The target is a type II toxin-antitoxin system death-on-curing family toxin from Roseobacteraceae.

Target sequence: MIFEANLEEDGEIVFLTFEDIEFIHNLALIEGGRTGELKTSDLQSALGRPLNYHQYDNQNDLIRLAAVLWHGVSEAHGFVDGNKRTAMLAALAFLEANGIELDSKISSWQPGFFVDTSYQQRKFNIDTLDHYLRTHCRWIAE

Starting nanobody, numbered sequentially along the chain: DVQLVESGGGLVQPGGSLRLSCAASESISNFLFLAWYRQGPGEQRELVAVIRISGFPIYADSVKGRFTISRDNAKNMVYLLMSNLRPEDTAVYYCNRQNRGPWGQGTQVTVSS

The predicted pose of the binder on its target:
Amino acid sequence: MIFEANLEEDGEIVFLTFEDIEFIHNLALIEGGRTGELKTSDLQSALGRPLNYHQYDNQNDLIRLAAVLWHGVSEAHGFVDGNKRTAMLAALAFLEANGIELDSKISSWQPGFFVDTSYQQRKFNIDTLDHYLRTHCRWIAE
Amino acid sequence: DVQLVESGGGLVQPGGSLRLSCAASESISNFLFLAWYRQGPGEQRELVAVIRISGFPIYADSVKGRFTISRDNAKNMVYLLMSNLRPEDTAVYYCNRQNRGPWGQGTQVTVSS
């Protein structure tokens, strides 16, 4: 399915801010865990990468941008706890801000289970994340 | 900044129910997250429930199964339906956008026999 942004009709792509990611991290820790940031500059770089792909590589595929965000936040290790869940929720929030949602009716894999399995199988990379999102997401009905 | 006004609190007995309302001063249709927080006496404000722009809710473990958050974008309203209330749910409840901007006065919920 095609998930390219229509910049002429829908306006610019909405990118997450650092404030957004901090709130999402608090969501990731709702069950518990230690708060705190370890690598703020690495986290800021990860948040900027989707914008850089859009601006400098003409990337308009929202699923691809979300996969870049997911991988970047997870690998930045910017927080004490909850990095993987924060990254997952950030990718979903980015997509939702741009009119795309995870289709629970189609998915036989829950996002958390997917993340754990991907790490165990050494397949946690942008292409795998892109594939997961592309096969389980849909445009939000208006 | 958006103004968020809470209402619907009151005194209820244990096991009772209440529905809290949060009225927004502007459209909430594009808000990624809307949340209910609560603050008990002498405690820090804590996140209770979040509803995402997609309508998907997230709950703190302490309220899971008893509380239901919802949003009505057409009416610019956020709701918290609280069931099977316990004395530990006694708090001032606040609605907010991502722990941002001005906090309302909140609405008091008191669970007591």
């Amino acid at each position: 399915m095609i998930f390219e942004a229509n910049l002429e009709e829908d306006g610019e792509i909405v990118f997450l801010t650092f404030e957004d990611i901090e709130f999402i991290h608090n969501l990731a820790l709702i069950e518990g865990g230690r708060t705190g940031e370890l690598k703020t500059s690495d986290l800021q770089s990860a948040l900027g990468r989707p914008l850089n792909y859009h601006q400098y590589d003409n990337q308009n595929d929202l699923i691809r941008l979300a996969a870049v965000l997911w991988h970047g936040v997870s690998e930045a290790h910017g927080f004490v706890d909850g990095n993987k869940r924060t990254a997952m929720l950030a990718a979903l929030a980015f997509l939702e801000a741009n009119g795309i949602e995870l289709d629970s009716k189609i998915s036989s894999w829950q996002p958390g289970f997917f993340v754990d399995t991907s790490y165990q199988q050494r397949k946690f990379n942008i292409d795998t994340l892109d594939h997961y999102l592309r096969t389980h997401c849909r445009w939000i009905a208006e | 900044d958006v103004q968020l006004v809470e209402s619907g609190g009151g005194l209820v007995q244990p096991g009772g129910s209440l529905r809290l309302s949060c009225a927004a001063s502007e459209s909430i249709s594009n808000f990624l997250f809307l949340a209910w927080y609560r603050q008990g006496p002498g405690e820090q404000r804590e996140l209770v429930a979040v509803i995402r722009i997609s309508g998907f809710p997230i709950y703190a473990d302490s309220v899971k199964g008893r509380f239901t958050i919802s949003r009505d974008n057409a009416k610019n309203m956020v709701y918290l339906l609280m069931s099977n209330l316990r004395p530990e749910d006694t708090a001032v409840y606040y609605c907010n956008r991502q722990n941002r901007g001005p906090w309302g006065q909140g609405t008091q919920v008191t669970v007591s026999s």

All structures and binding outcomes here are computed predictions rather than measurements.

Q: If we make I53R/N99D in the binder, do we lose affinity?

A: No, predicted affinity rises, and both changes enter the baseline. In CDR2, R53 keeps isoleucine's contact with target E96 and adds hydrogen bonds to the backbone of E96 and A97. In CDR3, D99 rests against target F23, which asparagine only grazed. Arginine suits backbone oxygens, but this step cannot divide the credit.

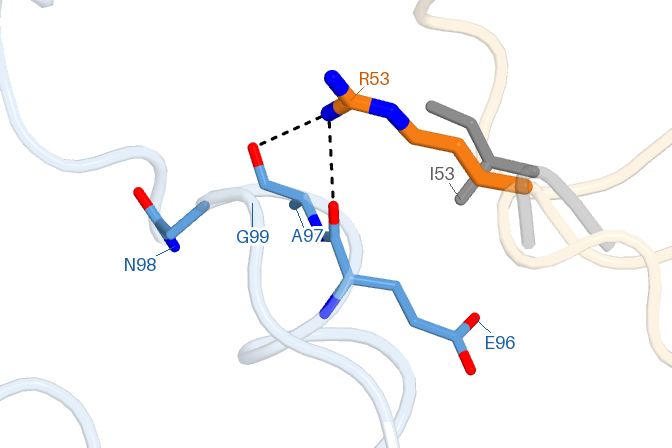
I53R beside target E96 and A97, with the old side chain gray, the new one orange and target residues blue. In every panel, a dashed line is a polar contact in that particular model; the text goes by what most predictions agree on, which may be fewer bonds.

Q: Is the D99Y/R100S variant predicted to bind the target more strongly?

A: No, it is predicted to bind far more weakly. Y99 reaches target N26 as well as F23, but S100 gives up arginine's contact with target E19 and salt bridge to D20. Binder Q98 also lets go of D20 and F23. Losing CDR3's grip on this acidic patch may explain the drop.

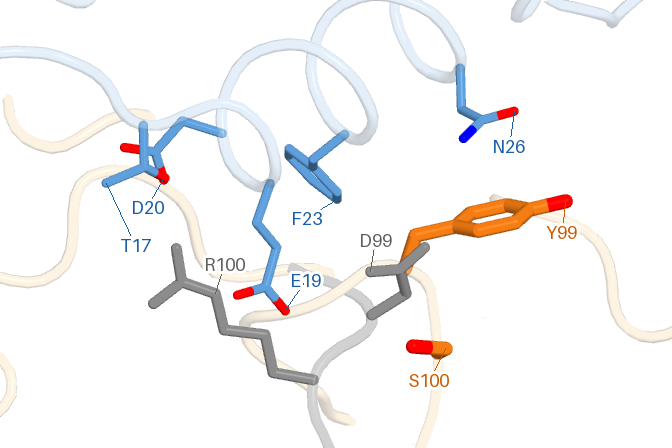
D99Y/R100S near target E19, D20, F23 and N26.

Q: If R53E/S54L went into the binder, would the complex be more or less stable?

A: Far less stable in the prediction, which finds no reliable placement for the binder. In the baseline, both CDR2 residues hydrogen-bond to target E96. Glutamate would bring a like charge close, and leucine has no hydroxyl to offer, so either could be responsible.

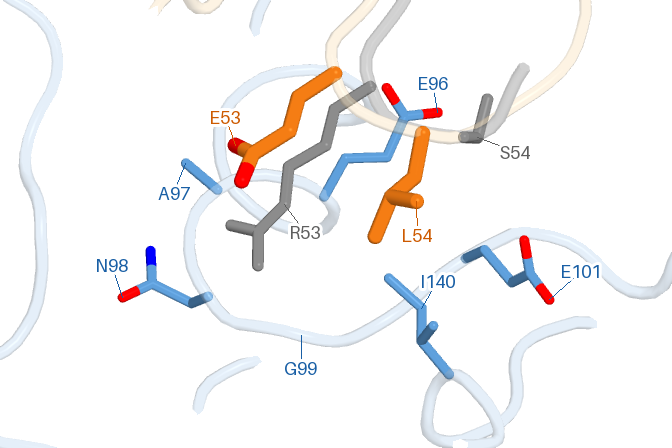
R53E/S54L near target E96, A97 and E101.

Q: Would the binder bind better or worse after I58V?

A: Worse, according to the prediction. I58 in CDR2 lies against target L27 and I30, while the shorter valine reaches only I30 here. Binder L47 also loses L27, suggesting looser packing along this hydrophobic stretch of helix.

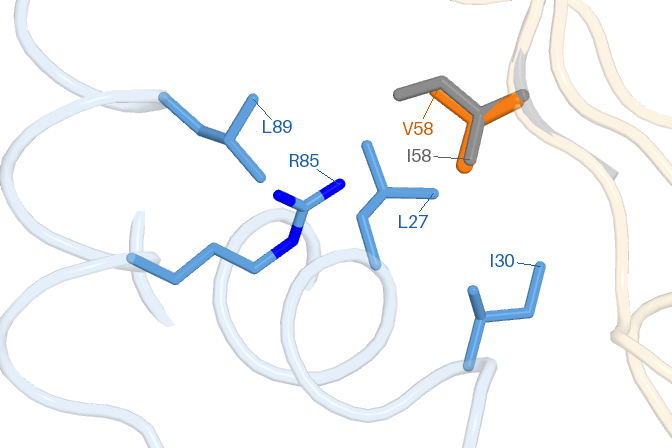
I58V beside target L27 and I30.

Q: Would R53F/D99K likely compromise the binder's hold on the target?

A: Yes, the predicted hold is far weaker, with no dependable pose to inspect. Phenylalanine cannot make R53's hydrogen bonds to the target backbone, and lysine reverses the charge next to target F23. Their separate costs are unknown.

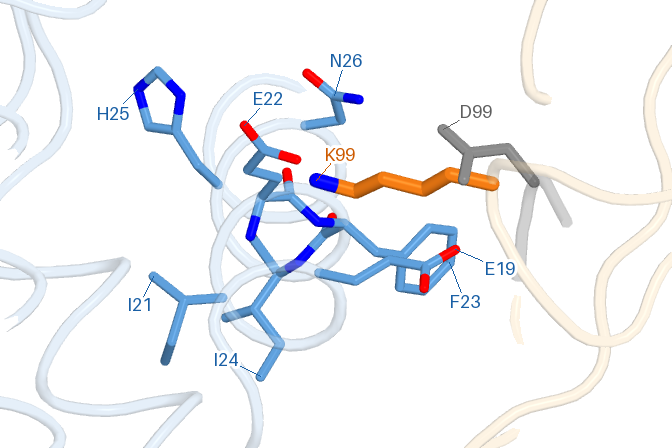
D99K, laid onto the earlier design's pose, near target E19, F23 and N26.

Q: If we make Q98R, do we lose affinity?

A: Yes, predicted affinity falls. This CDR3 position keeps its contact with target F23 and trades a hydrogen bond to D20 for a salt bridge. That looks attractive on paper, so the contacts do not explain the loss.

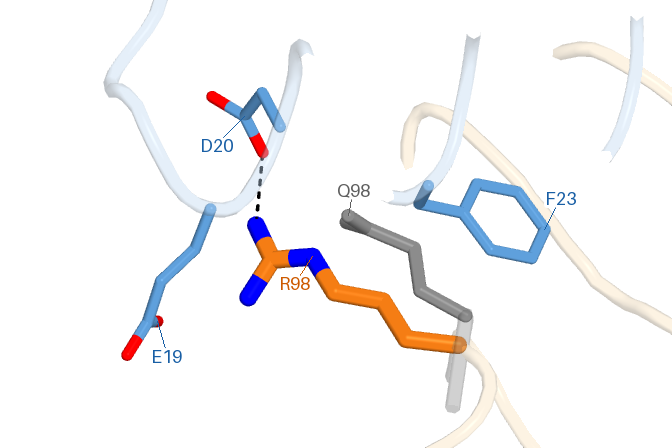
Q98R beside target E19, D20 and F23.

Q: Is the F56M variant predicted to bind more strongly?

A: No, it appears comparable, and the baseline keeps F56. The CDR2 ring touches S108 in a target loop, whereas methionine finds no lasting partner. Binder R52 also loses its packing against target E96, apparently at little cost.

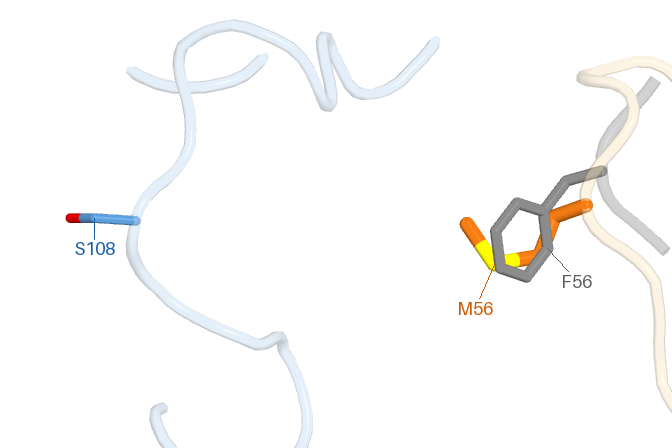
F56M beside target S108.

Q: If F33L/Y59T went into the binder, would the complex be more or less stable?

A: Far less stable, as modelled, and the binder's position becomes uncertain. F33 in CDR1 normally nestles among target F23, I24, L27 and A93, while Y59 in CDR2 only brushes I30 and E31. Shrinking F33 is the likelier culprit, though the changes are not separated.

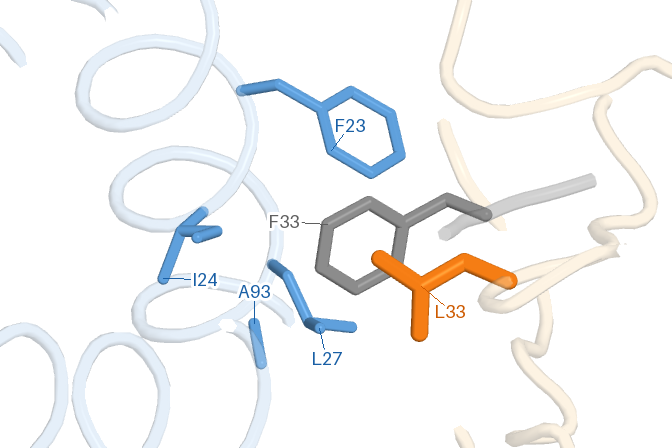
F33L among target F23, I24, L27 and A93.

Q: Would the binder bind better or worse after I58W?

A: Far worse, the prediction says. Tryptophan meets target E31 instead of L27 and I30, and the binder's framework residues A60 and D61 lose their packing against I30 and E31, respectively. The large ring probably cannot fit where isoleucine sits.

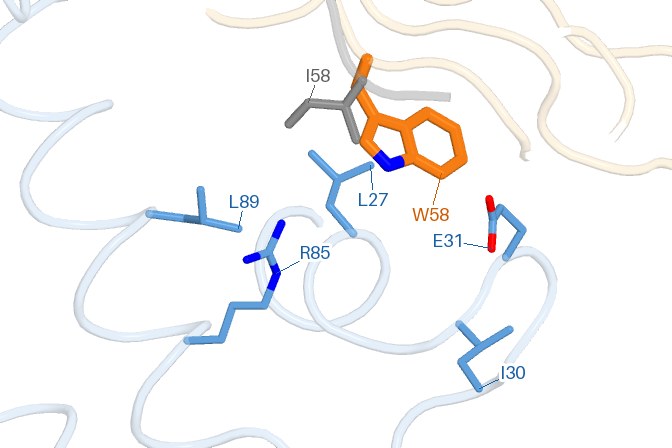
I58W near target L27, I30 and E31.

Q: Would R52N likely compromise the binder's hold?

A: Yes, the hold is expected to weaken sharply. R52 in CDR2 forms a salt bridge with target E96. Asparagine still touches and hydrogen-bonds to E96, which suggests that a short, neutral partner cannot replace arginine's charge and reach.

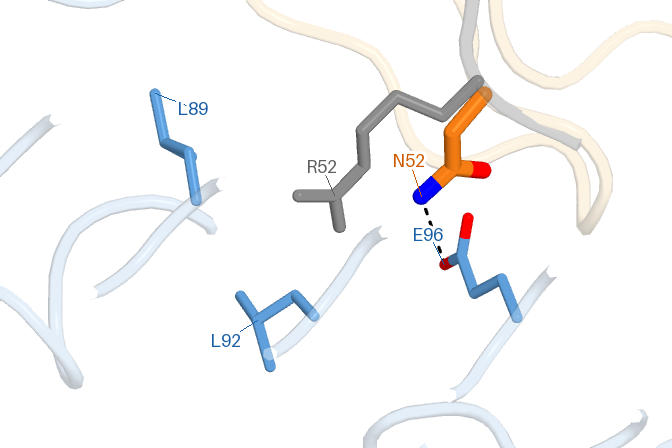
R52N near target L89, L92 and E96.

Q: If we make F33H, do we lose affinity?

A: Yes, computed affinity falls steeply. Histidine keeps target F23 and I24 but loses L27 and A93. A smaller, more polar ring seems poorly suited to this hydrophobic surface.

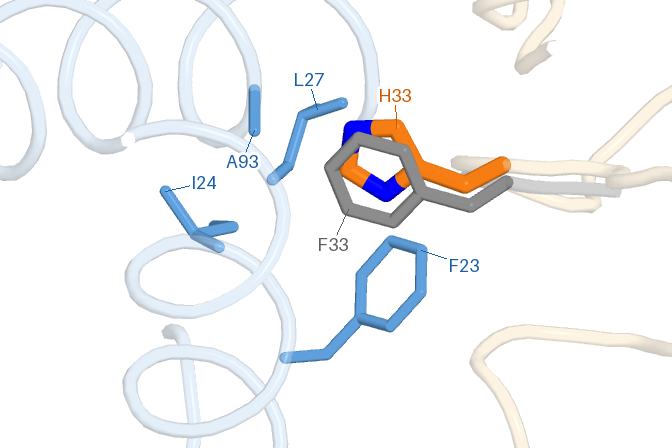
F33H among target F23, I24, L27 and A93.

Q: Is the R53A variant predicted to bind more strongly?

A: No, predicted binding is much weaker. Alanine hardly reaches target E96, and the hydrogen bonds to the E96 and A97 backbone vanish. Binder L47 and I58 also lose target L27. Position 53 appears to need a long side chain that donates hydrogen bonds.

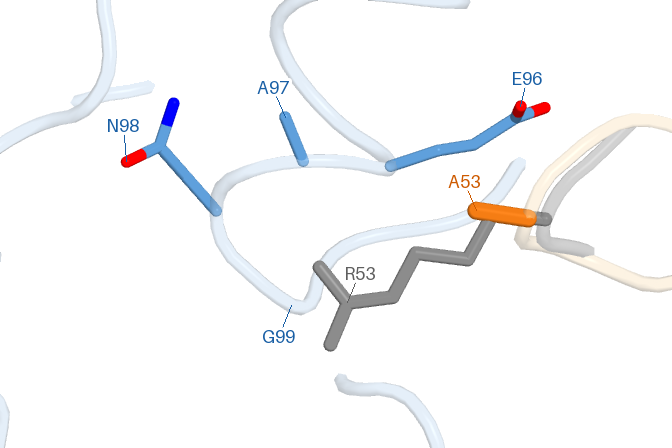
R53A beside target E96 and A97.

Q: If F56A/I58Y went into the binder, would the complex be more or less stable?

A: The modelled complex is far less stable. A56 loses target S108, and Y58 keeps target L27 but not I30. Binder L47 and A60 also come away from I30, and L47 from L27. Bulk at position 58 may again disturb the packing, though F56A could contribute.

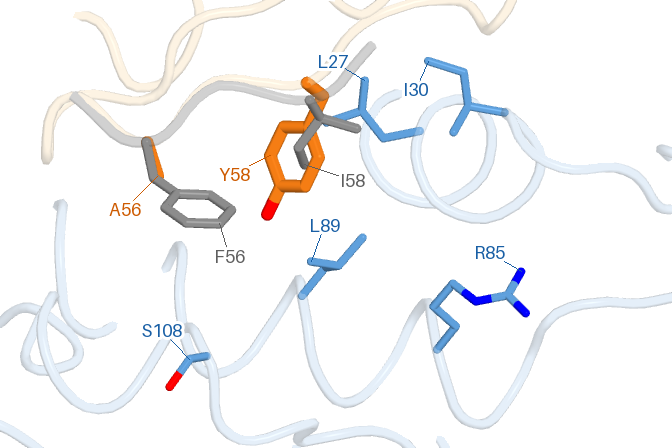
F56A/I58Y near target L27, I30 and S108.

Q: Would the binder bind better or worse after R53K?

A: Better, by prediction, so K53 joins D99 in the baseline. Lysine still lies against target E96 and hydrogen-bonds to its backbone, but drops the bond to A97. It preserves a long, positive side chain, although the contacts do not reveal why it beats arginine.

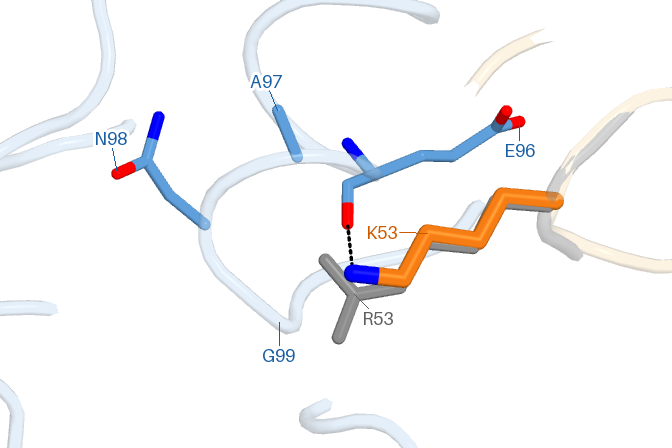
R53K beside target E96 and A97.

Q: Would I58V/Q98R likely compromise the binder's hold?

A: Yes, the predicted hold loosens greatly. V58 touches target L27 and I30, where this baseline's isoleucine touches only L27. R98 forms a salt bridge with target D20, while binder R100 switches from D20 to E22. Farther away, binder F33 loses L27 and K53 loses its backbone bond to target E96. The new contacts may come at the expense of more useful ones.

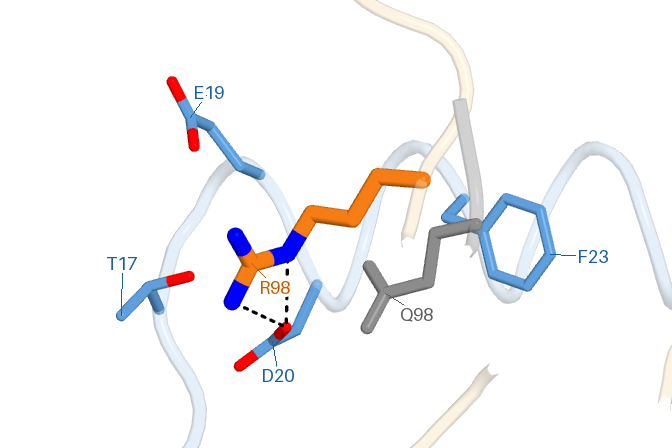
Q98R near target T17, E19, D20 and F23.

Q: If we make F56T, do we lose affinity?

A: No, predicted affinity is about the same, and F56 stays. Like methionine, threonine makes no consistent target contact, so the ring's contact with target S108 seems dispensable.

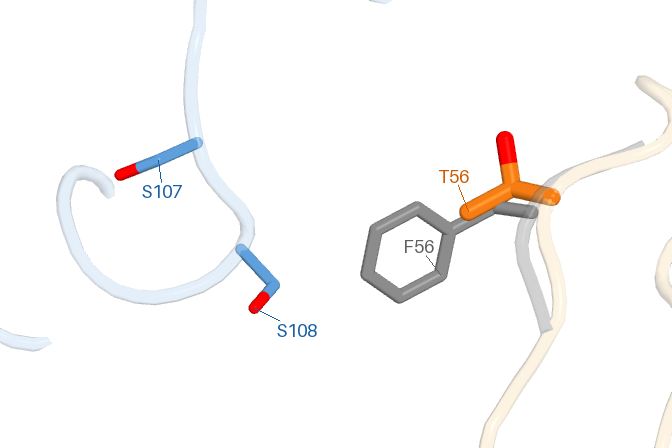
F56T beside target S107 and S108.

Q: Is the L32K/Y59I variant predicted to bind more strongly?

A: No, it is expected to bind more weakly. In CDR1, K32 keeps leucine's contact with target A97, adds L16 and forms a salt bridge with D20. Position 59 still only skims target I30. However, binder R100 loses its own bridge to D20, and L47 loses target L27. Competition for D20 is plausible, but Y59I may also matter.

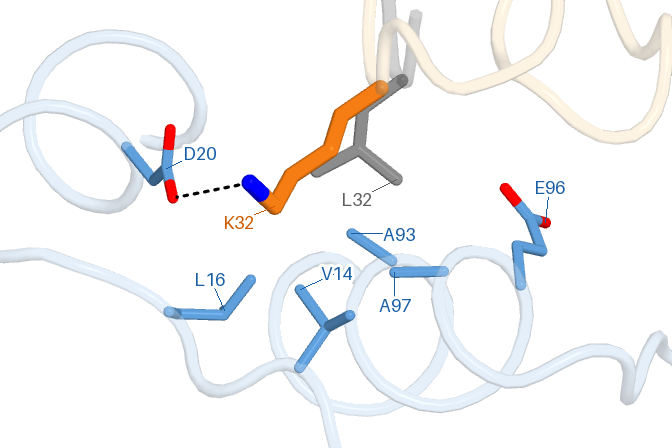
L32K near target L16, D20 and A97.

Q: If Q98R alone went into the K53 baseline, would the complex be more or less stable?

A: Less stable, again as predicted. Arginine replaces the hydrogen bond to target D20 with salt bridges to E19 and D20, and binder D99 and R100 gain bonds to target N26 and E22. Yet binder F33 loses target L27 and A93, and K53 loses its bond to the E96 backbone. Those losses may contribute here, but Q98R also fared worse earlier without them.

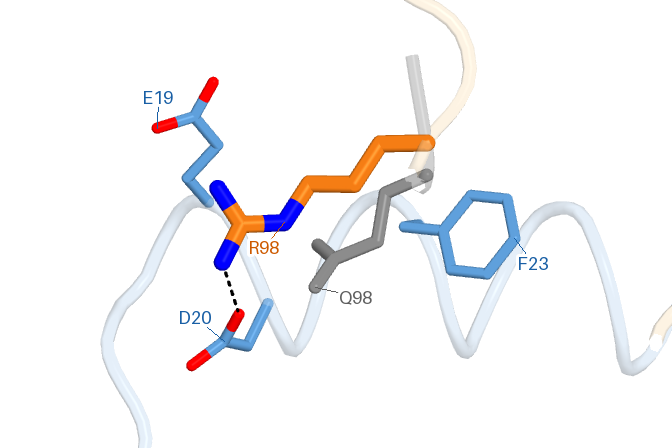
Q98R with target E19, D20 and F23.

The best design overall carries I53K/N99D and is predicted to bind far better than the start, with moderate confidence in its modelled interface.

Final sequence: DVQLVESGGGLVQPGGSLRLSCAASESISNFLFLAWYRQGPGEQRELVAVIRKSGFPIYADSVKGRFTISRDNAKNMVYLLMSNLRPEDTAVYYCNRQDRGPWGQGTQVTVSS

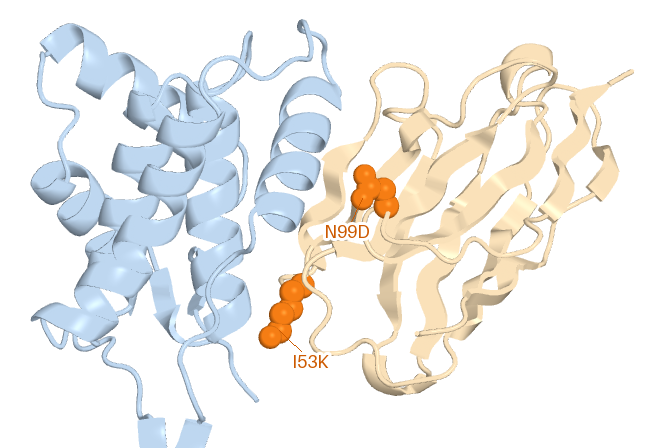
The whole final complex, with the target pale blue, the binder pale orange and the side chains changed by I53K/N99D as orange spheres.

So what does this target want? The predictions favor a hydrophobic center flanked by polar contacts. The binder's F33, L47, V50, I58 and A60 cover the helical surface formed by target F23, I24, L27, I30 and A93. Phenylalanine is preferred at 33 and isoleucine at 58, where both smaller and bulkier replacements fare worse.

Around target E96, the predictions favor arginine at binder position 52 and a long, positive hydrogen-bond donor at 53, with lysine ahead of arginine. S54 adds a hydrogen bond there. On the other flank, binder Q98 and R100 engage target D20 while D99 rests against F23. Binder position 56 is more forgiving, accepting methionine or threonine.

The changes to avoid are those that shrink F33, resize I58 or remove the positive charge at 52, 53 and probably 100. Adding more positive charge near target D20 is also disfavored: variants with R98 or K32 gain a salt bridge there and still lose predicted affinity.